The target is a bacterial DUF5615 domain-containing protein.

Target sequence: MSRIFICLYLDEDVNVLVADLLHARGFDVITTRDAGQLHATDAEQLAYAISQARTLVTHNRTDFEELIQKYFDLGQTHYGVIFAVRRSPQEIAQRLLAILNQITSDEMQNQVRYI

Starting antibody Fv, numbered sequentially along each chain: VH: EVQLLESGGGLVQPGGSLRLSCAASGFTFSKKVMSWVRQAPGKGLEWVSAISGRGINTYYADSVKGRFTISRDNSKNTLYLQMNSLRAEDTAVYYCARARSIFSWAFDLWGRGTLVTVSS VL: QSVLTQPPSVSAAPGQKVTISCSGSSSNIGGSLVSWYQQLPGTAPKLLIYDNDKRASGIPDRFSGSKSGTSATLGITGLQTGDEADYYCGTLDFSLNAYVFGGGTKLTVL

Predicted starting complex, target first:
């Protein structure tokens, strides 16, 4: 299955206003709350994003880098991870839009970005 | 002693082949992304190729795709670069380099380099 | 032409400060972690800065790095004659699926 546009999955620590701002621009974004994953571990969060072919957005660089390292070591596919520095929801959304407007879903596969 | 040591450079004619080796010691070689970086005389650094710790993923600069093959033998702690269809523009010092992590490829360990000259 | 653009040269007197810029795009500096390398004449490169602003082991704190948008900057204070070298920025470019270096900057200490 090929998607042109990146679909996002926002970790529970990412302000839900980011999702609202991206929805206003027509992008497909779900939150941990929308997915019923509020008590999931980081490994379960990443597995869920992968099951939905979604790019994970998170503030938790250390824990998710460890998980991504394992996927890389085993040659396993993921649909990308974006590590965001804690910023206002508007700044995070602006930085995400720069990616969403320039990079296709296929191009984001197995990629890691830092904003 | 943490080190990388390249070998196998030399003079070769255009269209020829050459195999470079890089012996690693002092760290867990199999867990590190390894890379070749070259530098033509009087020029800047040019990244050439990289390979994941288990060898599953390989990466090449467009300038060398289809001509160069990166490989590794983790039982011998050795990185290789097979260079085929060599051209004059491949003349450079070739460095073996270790990436600090898979996330940034900050090259924190470099060999002394080995010279490859492609000339008629 | 390099994917990452650096000035070809910079110069300053001993004891002074200099900055070296590295300009890229959203596919490299804008979304990846930047490194800086020093290459003294006749030697292999050495890592100075990784992850945008972290000093490599043994690098004095007069070397610093920063990143803003699609640009990165190496700062060197208290310049010494031993700092004369070529300096390169580098980062992953995920559009090219490759590592890229800047074209290099020759620092002259006068």

Every structure and outcome here comes from computation, and none from measured binding.

The first variant is heavy p.Thr58Ser/light p.Gly31Ala/light p.Phe94Ser. Heavy Thr58 has no steady contact, the light Gly31 backbone hydrogen-bonds to target Arg113 and Tyr114, and light Phe94 rests against target Ile103, Gln111 and Arg113. According to the prediction, these substitutions make the binder far worse at holding the target. No reliable complex emerges, perhaps because Ala crowds a close backbone approach or Ser offers too little nonpolar surface.

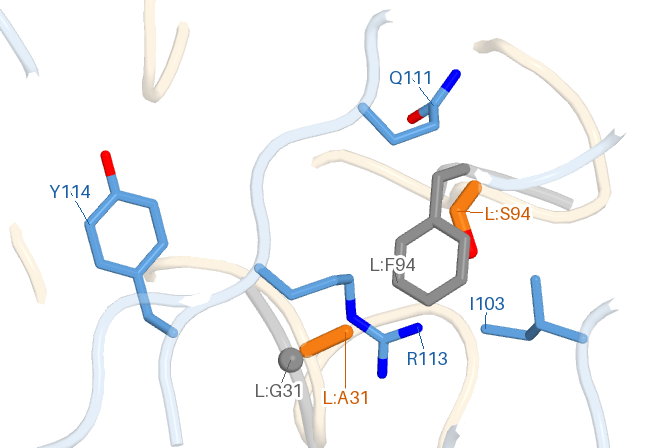
Light p.Gly31Ala/p.Phe94Ser overlaid on the parent pose near target Ile103, Arg113 and Tyr114, with old side chains gray, new ones orange and target residues blue. In every panel, a dashed line is a polar contact in that particular model; only those that persist from model to model count as bonds in the text.

In heavy p.Phe103Ile/light p.Leu33Gly/light p.Phe94Leu, three contacting side chains shrink. Heavy Phe103 lies against target Glu65, Ile68 and Val112, light Leu33 against target Tyr114, and light Phe94 against the target's Ile103 patch. Predicted binding deteriorates sharply. The placement becomes uncertain, and no single substitution can be blamed.

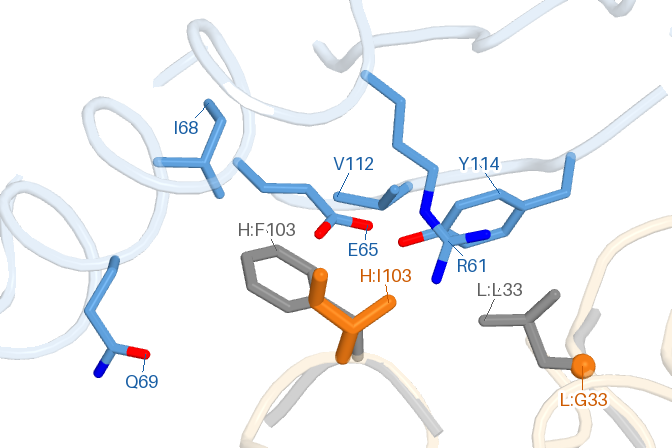
Heavy p.Phe103Ile/light p.Leu33Gly overlaid on the parent pose near target Ile68, Val112 and Tyr114.

Heavy p.Ile102Tyr/heavy p.Phe103Tyr/light p.Leu33Val alters the CDR-H3 pair that covers target Glu65, Ile68, Gln69, Phe72 and Val112, plus the light residue on target Tyr114. For this binder, the combination is predicted to hinder binding severely. No dependable pose results; the tyrosines may be too bulky or polar for this helix face.

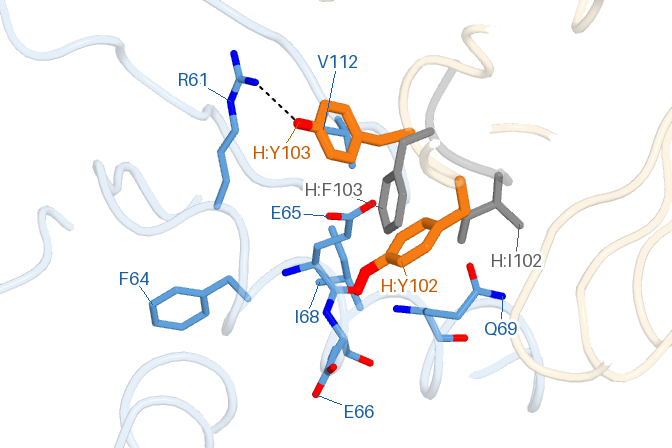
Heavy p.Ile102Tyr/p.Phe103Tyr near target Glu65, Ile68, Gln69 and Val112.

Heavy p.Asn57Gln/heavy p.Tyr59Phe/light p.Asn97Arg replaces two CDR-H2 residues that graze target Phe72 and a CDR-L3 residue that grazes target Gln111. Here is what it does: it raises predicted affinity greatly, and the variant becomes the parent sequence. Heavy Gln57 hydrogen-bonds to the target Phe72 backbone and contacts target Phe72 and Gly75, while heavy Phe59 settles against target Phe72. Light Arg97 hydrogen-bonds to the backbone of target Asp106, Glu107 and Gln109. Heavy Ile56 also gains target Leu74, though light Gly31 loses its bond to target Arg113. Longer side chains probably reach backbone groups that Asn cannot, and Arg suits the exposed carbonyls at a helix end, but the three substitutions share the credit.

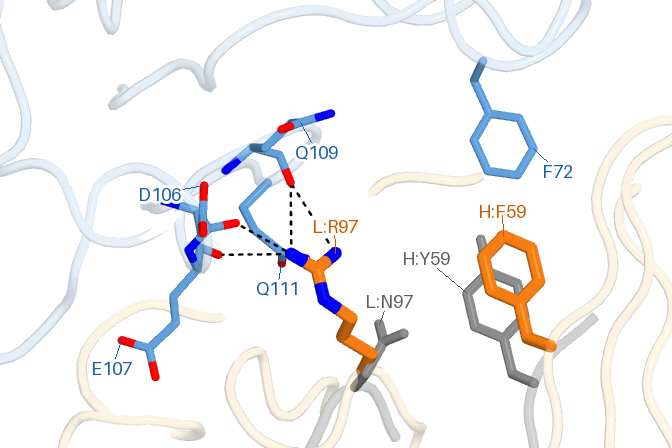
Heavy p.Tyr59Phe/light p.Asn97Arg with target Phe72, Asp106, Glu107 and Gln109.

Light p.Gly31Arg adds a long, charged side chain where CDR-L1 pairs backbone to backbone with target Tyr114. With it, the binder is expected to bind much less tightly. The complex cannot be modelled with confidence. Space may be limited, and the charge would sit near target Arg113.

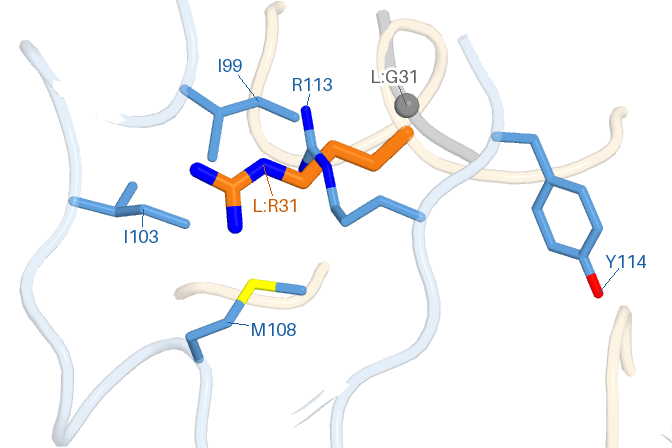
Light p.Gly31Arg overlaid on the parent pose near target Ile99, Arg113 and Tyr114.

Light p.Ser26Asp changes a residue that hydrogen-bonds to target Gln102 and, through its backbone, to target Arg113. According to the prediction, the binder is no better or worse at holding the target, and the parent sequence stays. Asp keeps only the backbone bond, so the bond to target Gln102 seems dispensable.

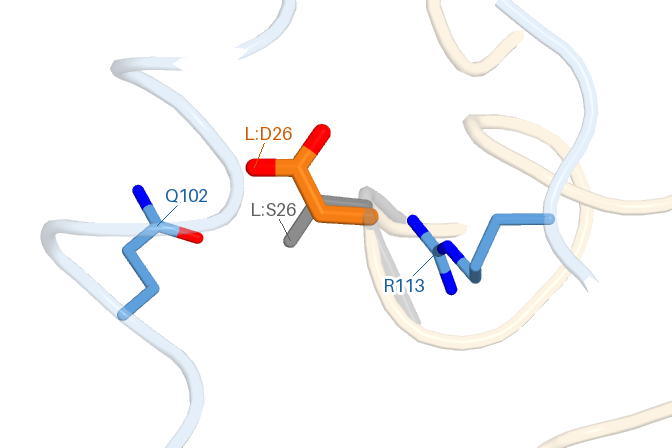
Light p.Ser26Asp with target Gln102 and Arg113.

Heavy p.Gln57Trp/heavy p.Phe103Pro/light p.Phe94Leu changes the residues facing target Phe72 and Gly75, target Ile68 and Val112, and target Ile103, respectively. Modelled binding deteriorates greatly. No trustworthy arrangement is found. Trp may not reproduce the hydrogen bond of Gln, and Pro both removes an aromatic ring and constrains CDR-H3.

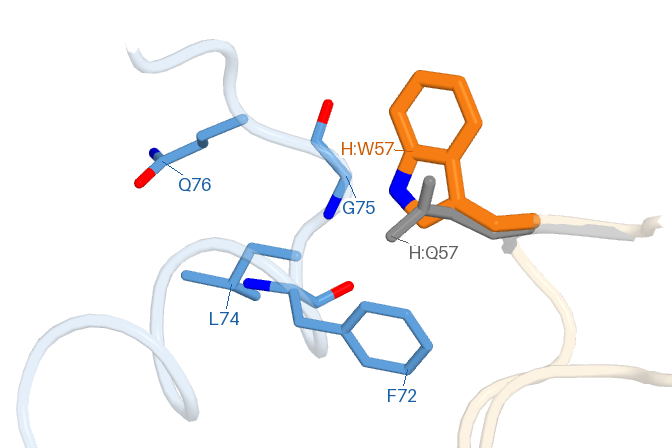
Heavy p.Gln57Trp overlaid on the parent pose near target Phe72, Leu74 and Gly75.

Heavy p.Phe59Leu exchanges the ring lying against target Phe72 for a branched side chain. This is predicted to hinder binding severely. The binder no longer docks convincingly, suggesting that this contact needs a flat aromatic surface as well as hydrophobicity.

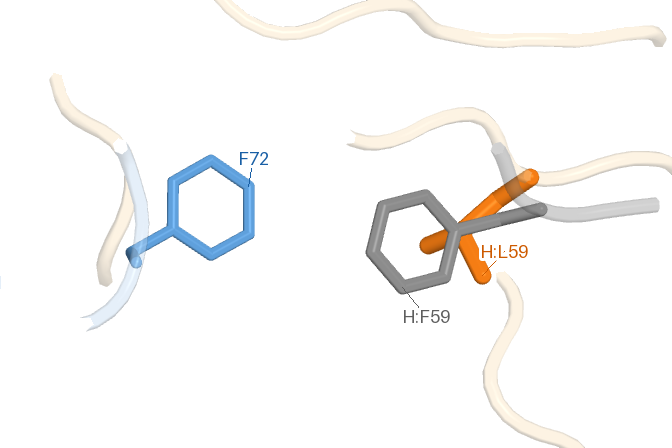
Heavy p.Phe59Leu beside target Phe72.

Light p.Phe94Leu, now alone, trims the side chain on target Ile103, Gln111 and Arg113. The substitution raises predicted affinity, and the variant becomes the parent sequence. Leu retains all three partners, while light Ser27 gains a backbone hydrogen bond to target Arg113 and light Ser95 bonds to target Glu107. The smaller residue probably lets the neighboring loops settle closer. The earlier losses in variants containing it therefore likely stem from the accompanying substitutions.

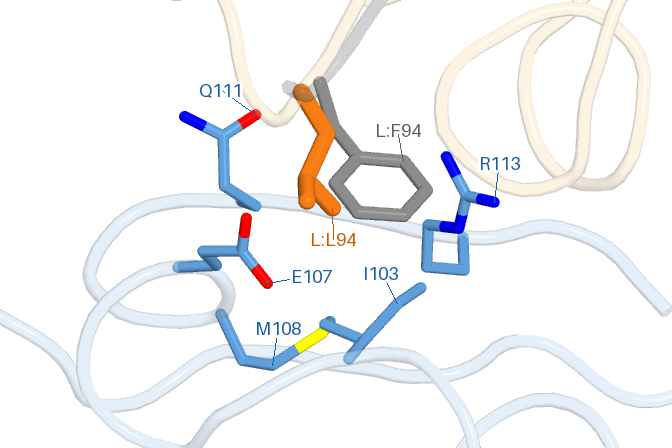
Light p.Phe94Leu with target Ile103, Glu107, Gln111 and Arg113.

In heavy p.Arg54Ile/light p.Asn28Asp/light p.Ser32Thr, the original heavy Arg54 only brushes target Asp73 and Leu74, light Asn28 brushes target Arg113, and light Ser32 hydrogen-bonds to that same arginine. With these substitutions, the binder is expected to bind far less tightly. None of the new residues holds a steady contact, and light Leu94 loses target Ile103. Disturbing the bonds around target Arg113 may contribute, as may removing a positive charge near target Asp73.

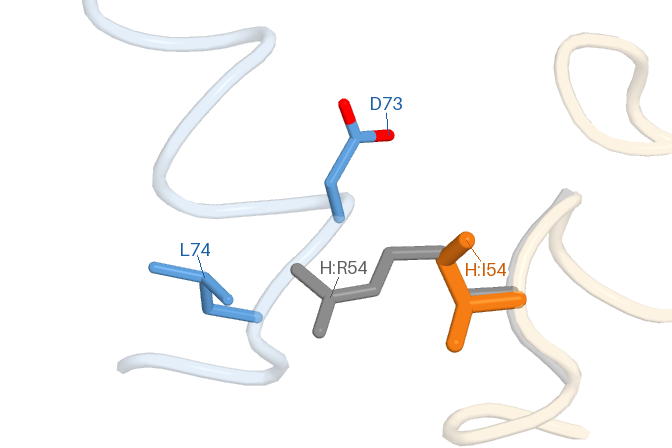
Heavy p.Arg54Ile near target Asp73 and Leu74.

Light p.Ser26Tyr/p.Leu33Gly/p.Leu94Val changes the residues on target Gln102 and Arg113, target Tyr114, and the target's Ile103 patch, respectively. According to the prediction, the binder holds the target about as well, and the parent sequence stays. Light Tyr26 leans on target Ala98 and Gln102 and keeps its backbone bond. Light Gly33 loses contact, and light Val94 reaches only target Gln111 and Arg113. The added surface may offset the losses, or those contacts may matter little.

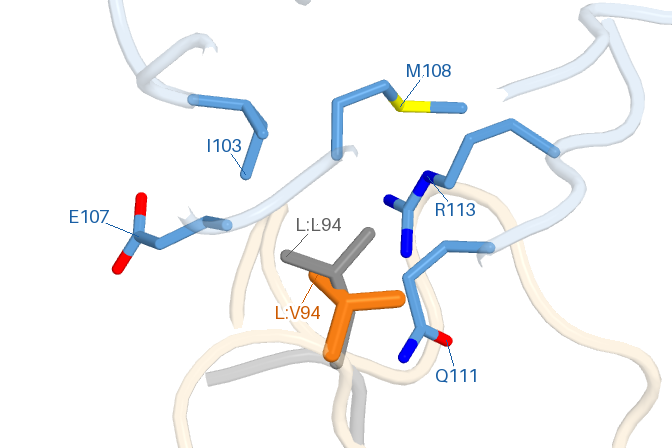
Light p.Leu94Val with target Ile103, Gln111 and Arg113.

Heavy p.Phe59Trp/light p.Asn28Tyr/light p.Asp51Glu enlarges the ring on target Phe72, a residue skimming target Arg113, and the acid salt-bridged to target Arg61. Predicted binding deteriorates sharply. All three contacts persist and light Ser27 gains target Ile103, but heavy Gln57 loses target Gly75, and light Ser26 and Ser95 lose their bonds to target Arg113 and Glu107. The extra bulk may shift the binder slightly out of register.

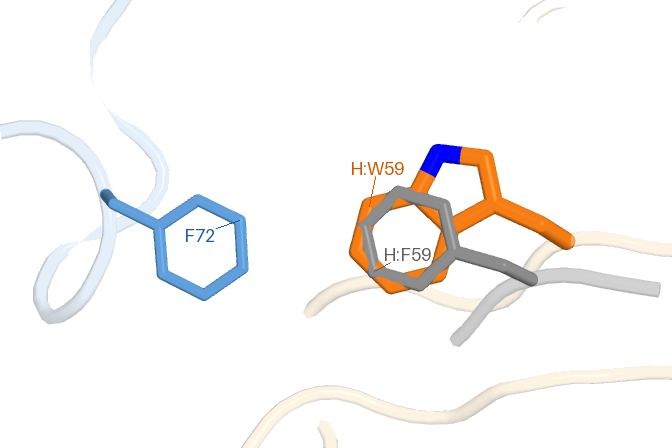
Heavy p.Phe59Trp beside target Phe72.

Heavy p.Ile102Gly/light p.Leu33His/light p.Arg97Ser replaces side chains that touch target Ile68, Gln69 and Phe72, target Tyr114, and the target backbone around Glu107, respectively. The combination is predicted to hinder binding greatly. The pose becomes unreliable, plausibly because Gly leaves a gap at the helix and Ser is too short to replace the bonds of Arg.

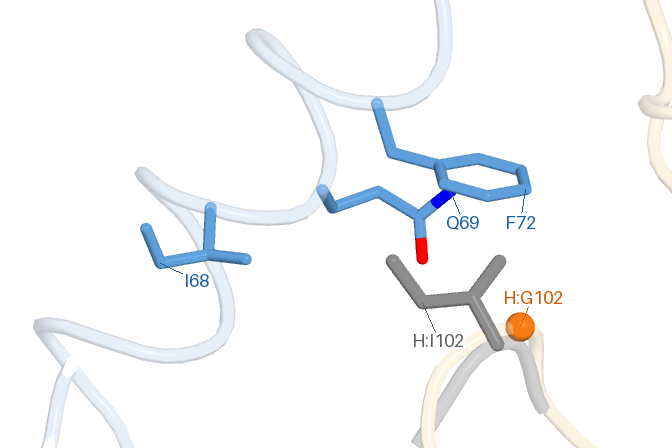
Heavy p.Ile102Gly overlaid on the parent pose near target Ile68, Gln69 and Phe72.

Light p.Gly31Tyr puts a ring on the residue whose backbone pairs with target Tyr114. It lowers predicted affinity. The pairing survives and the ring meets target Ile99, Arg113 and Ile115, but light Ser27 and Ser95 lose their bonds to target Arg113 and Glu107. Making room for a side chain here seems to cost more than its contacts repay.

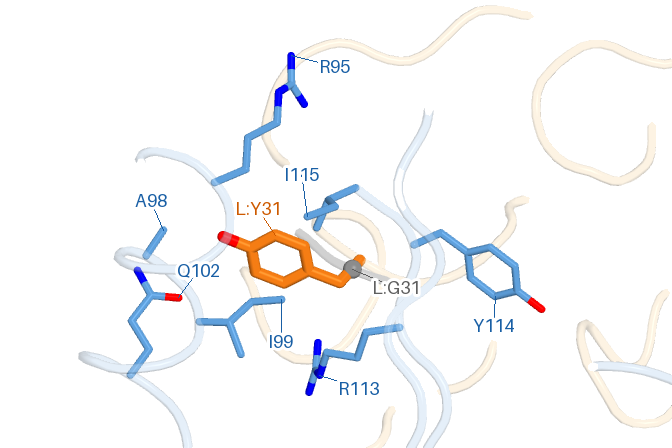
Light p.Gly31Tyr with target Ile99, Arg113, Tyr114 and Ile115.

Heavy p.Phe103Ile, on its own, replaces the ring against target Glu65, Ile68 and Val112. With it, the binder is expected to bind far less tightly. No credible complex forms in the model; the short, beta-branched Ile probably cannot fill the space between the target's helix and strand.

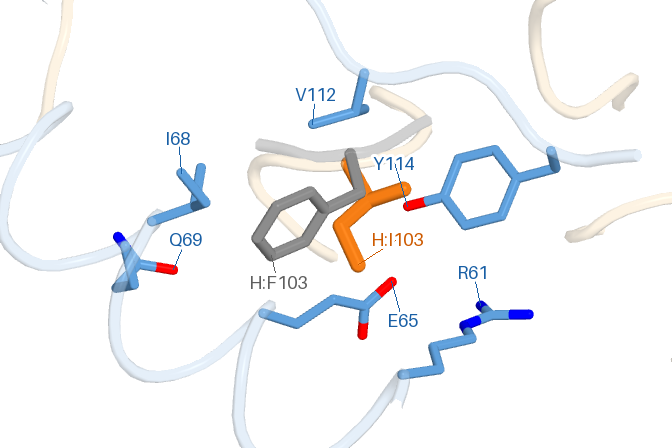
Heavy p.Phe103Ile overlaid on the parent pose near target Glu65, Ile68 and Val112.

Heavy p.Phe103Leu offers the same three target residues a side chain that branches farther from the backbone. According to the prediction, it makes the binder far worse at holding the target. The placement is again uncertain, suggesting that the site needs the size and flat shape of Phe.

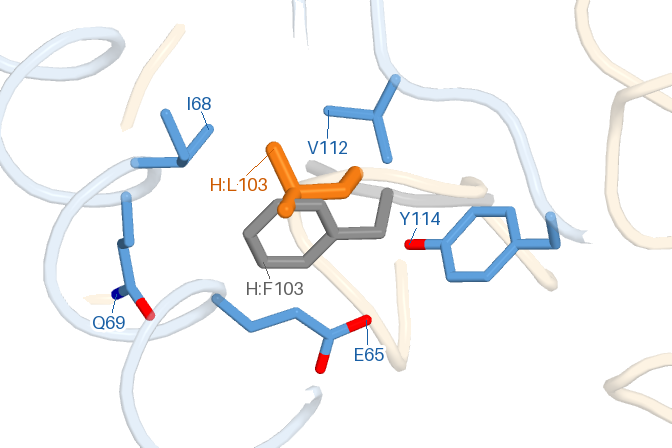
Heavy p.Phe103Leu near target Glu65, Ile68 and Val112.

The best design carries heavy p.Asn57Gln/heavy p.Tyr59Phe/light p.Phe94Leu/light p.Asn97Arg. Its interface is modelled with confidence, and it is predicted to bind far better than the starting antibody.

Final sequence: VH: EVQLLESGGGLVQPGGSLRLSCAASGFTFSKKVMSWVRQAPGKGLEWVSAISGRGIQTFYADSVKGRFTISRDNSKNTLYLQMNSLRAEDTAVYYCARARSIFSWAFDLWGRGTLVTVSS VL: QSVLTQPPSVSAAPGQKVTISCSGSSSNIGGSLVSWYQQLPGTAPKLLIYDNDKRASGIPDRFSGSKSGTSATLGITGLQTGDEADYYCGTLDLSLRAYVFGGGTKLTVL

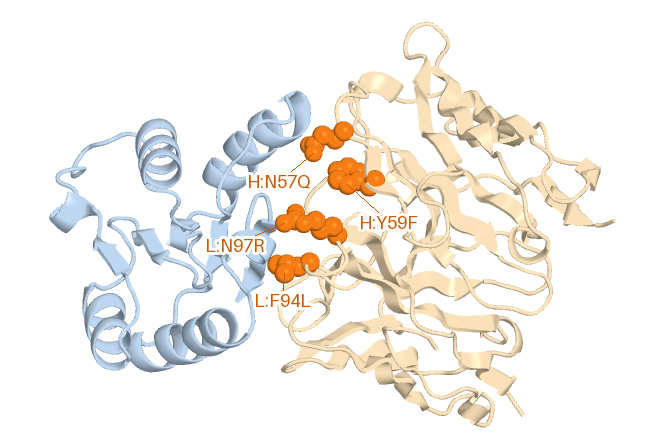
The final complex, with the target pale blue, the binder pale orange and side chains that differ from the start as orange spheres.

The predictions favor a heavy chain that grips the target's helix with Phe103 against target Ile68 and Val112, and Phe59 against target Phe72. Leu serves poorly at both positions. Heavy Ile102 and Gln57 complete the packing and hydrogen bonding around target Phe72, although neither is tested alone.

On the light chain, the predictions favor Gly31 beside target Tyr114, a medium-sized nonpolar Leu94 on target Ile103, and hydrogen bonds from CDR-L1 to target Arg113. The best design also uses light Arg97 to reach the target backbone around Glu107 and light Asp51 to pair with target Arg61, though their separate contributions are unresolved. Light positions 26 and 33 appear more forgiving. The changes to avoid are removing either heavy phenylalanine ring, giving light Gly31 a large side chain, and adding bulk that gains a local contact at the expense of neighboring hydrogen bonds.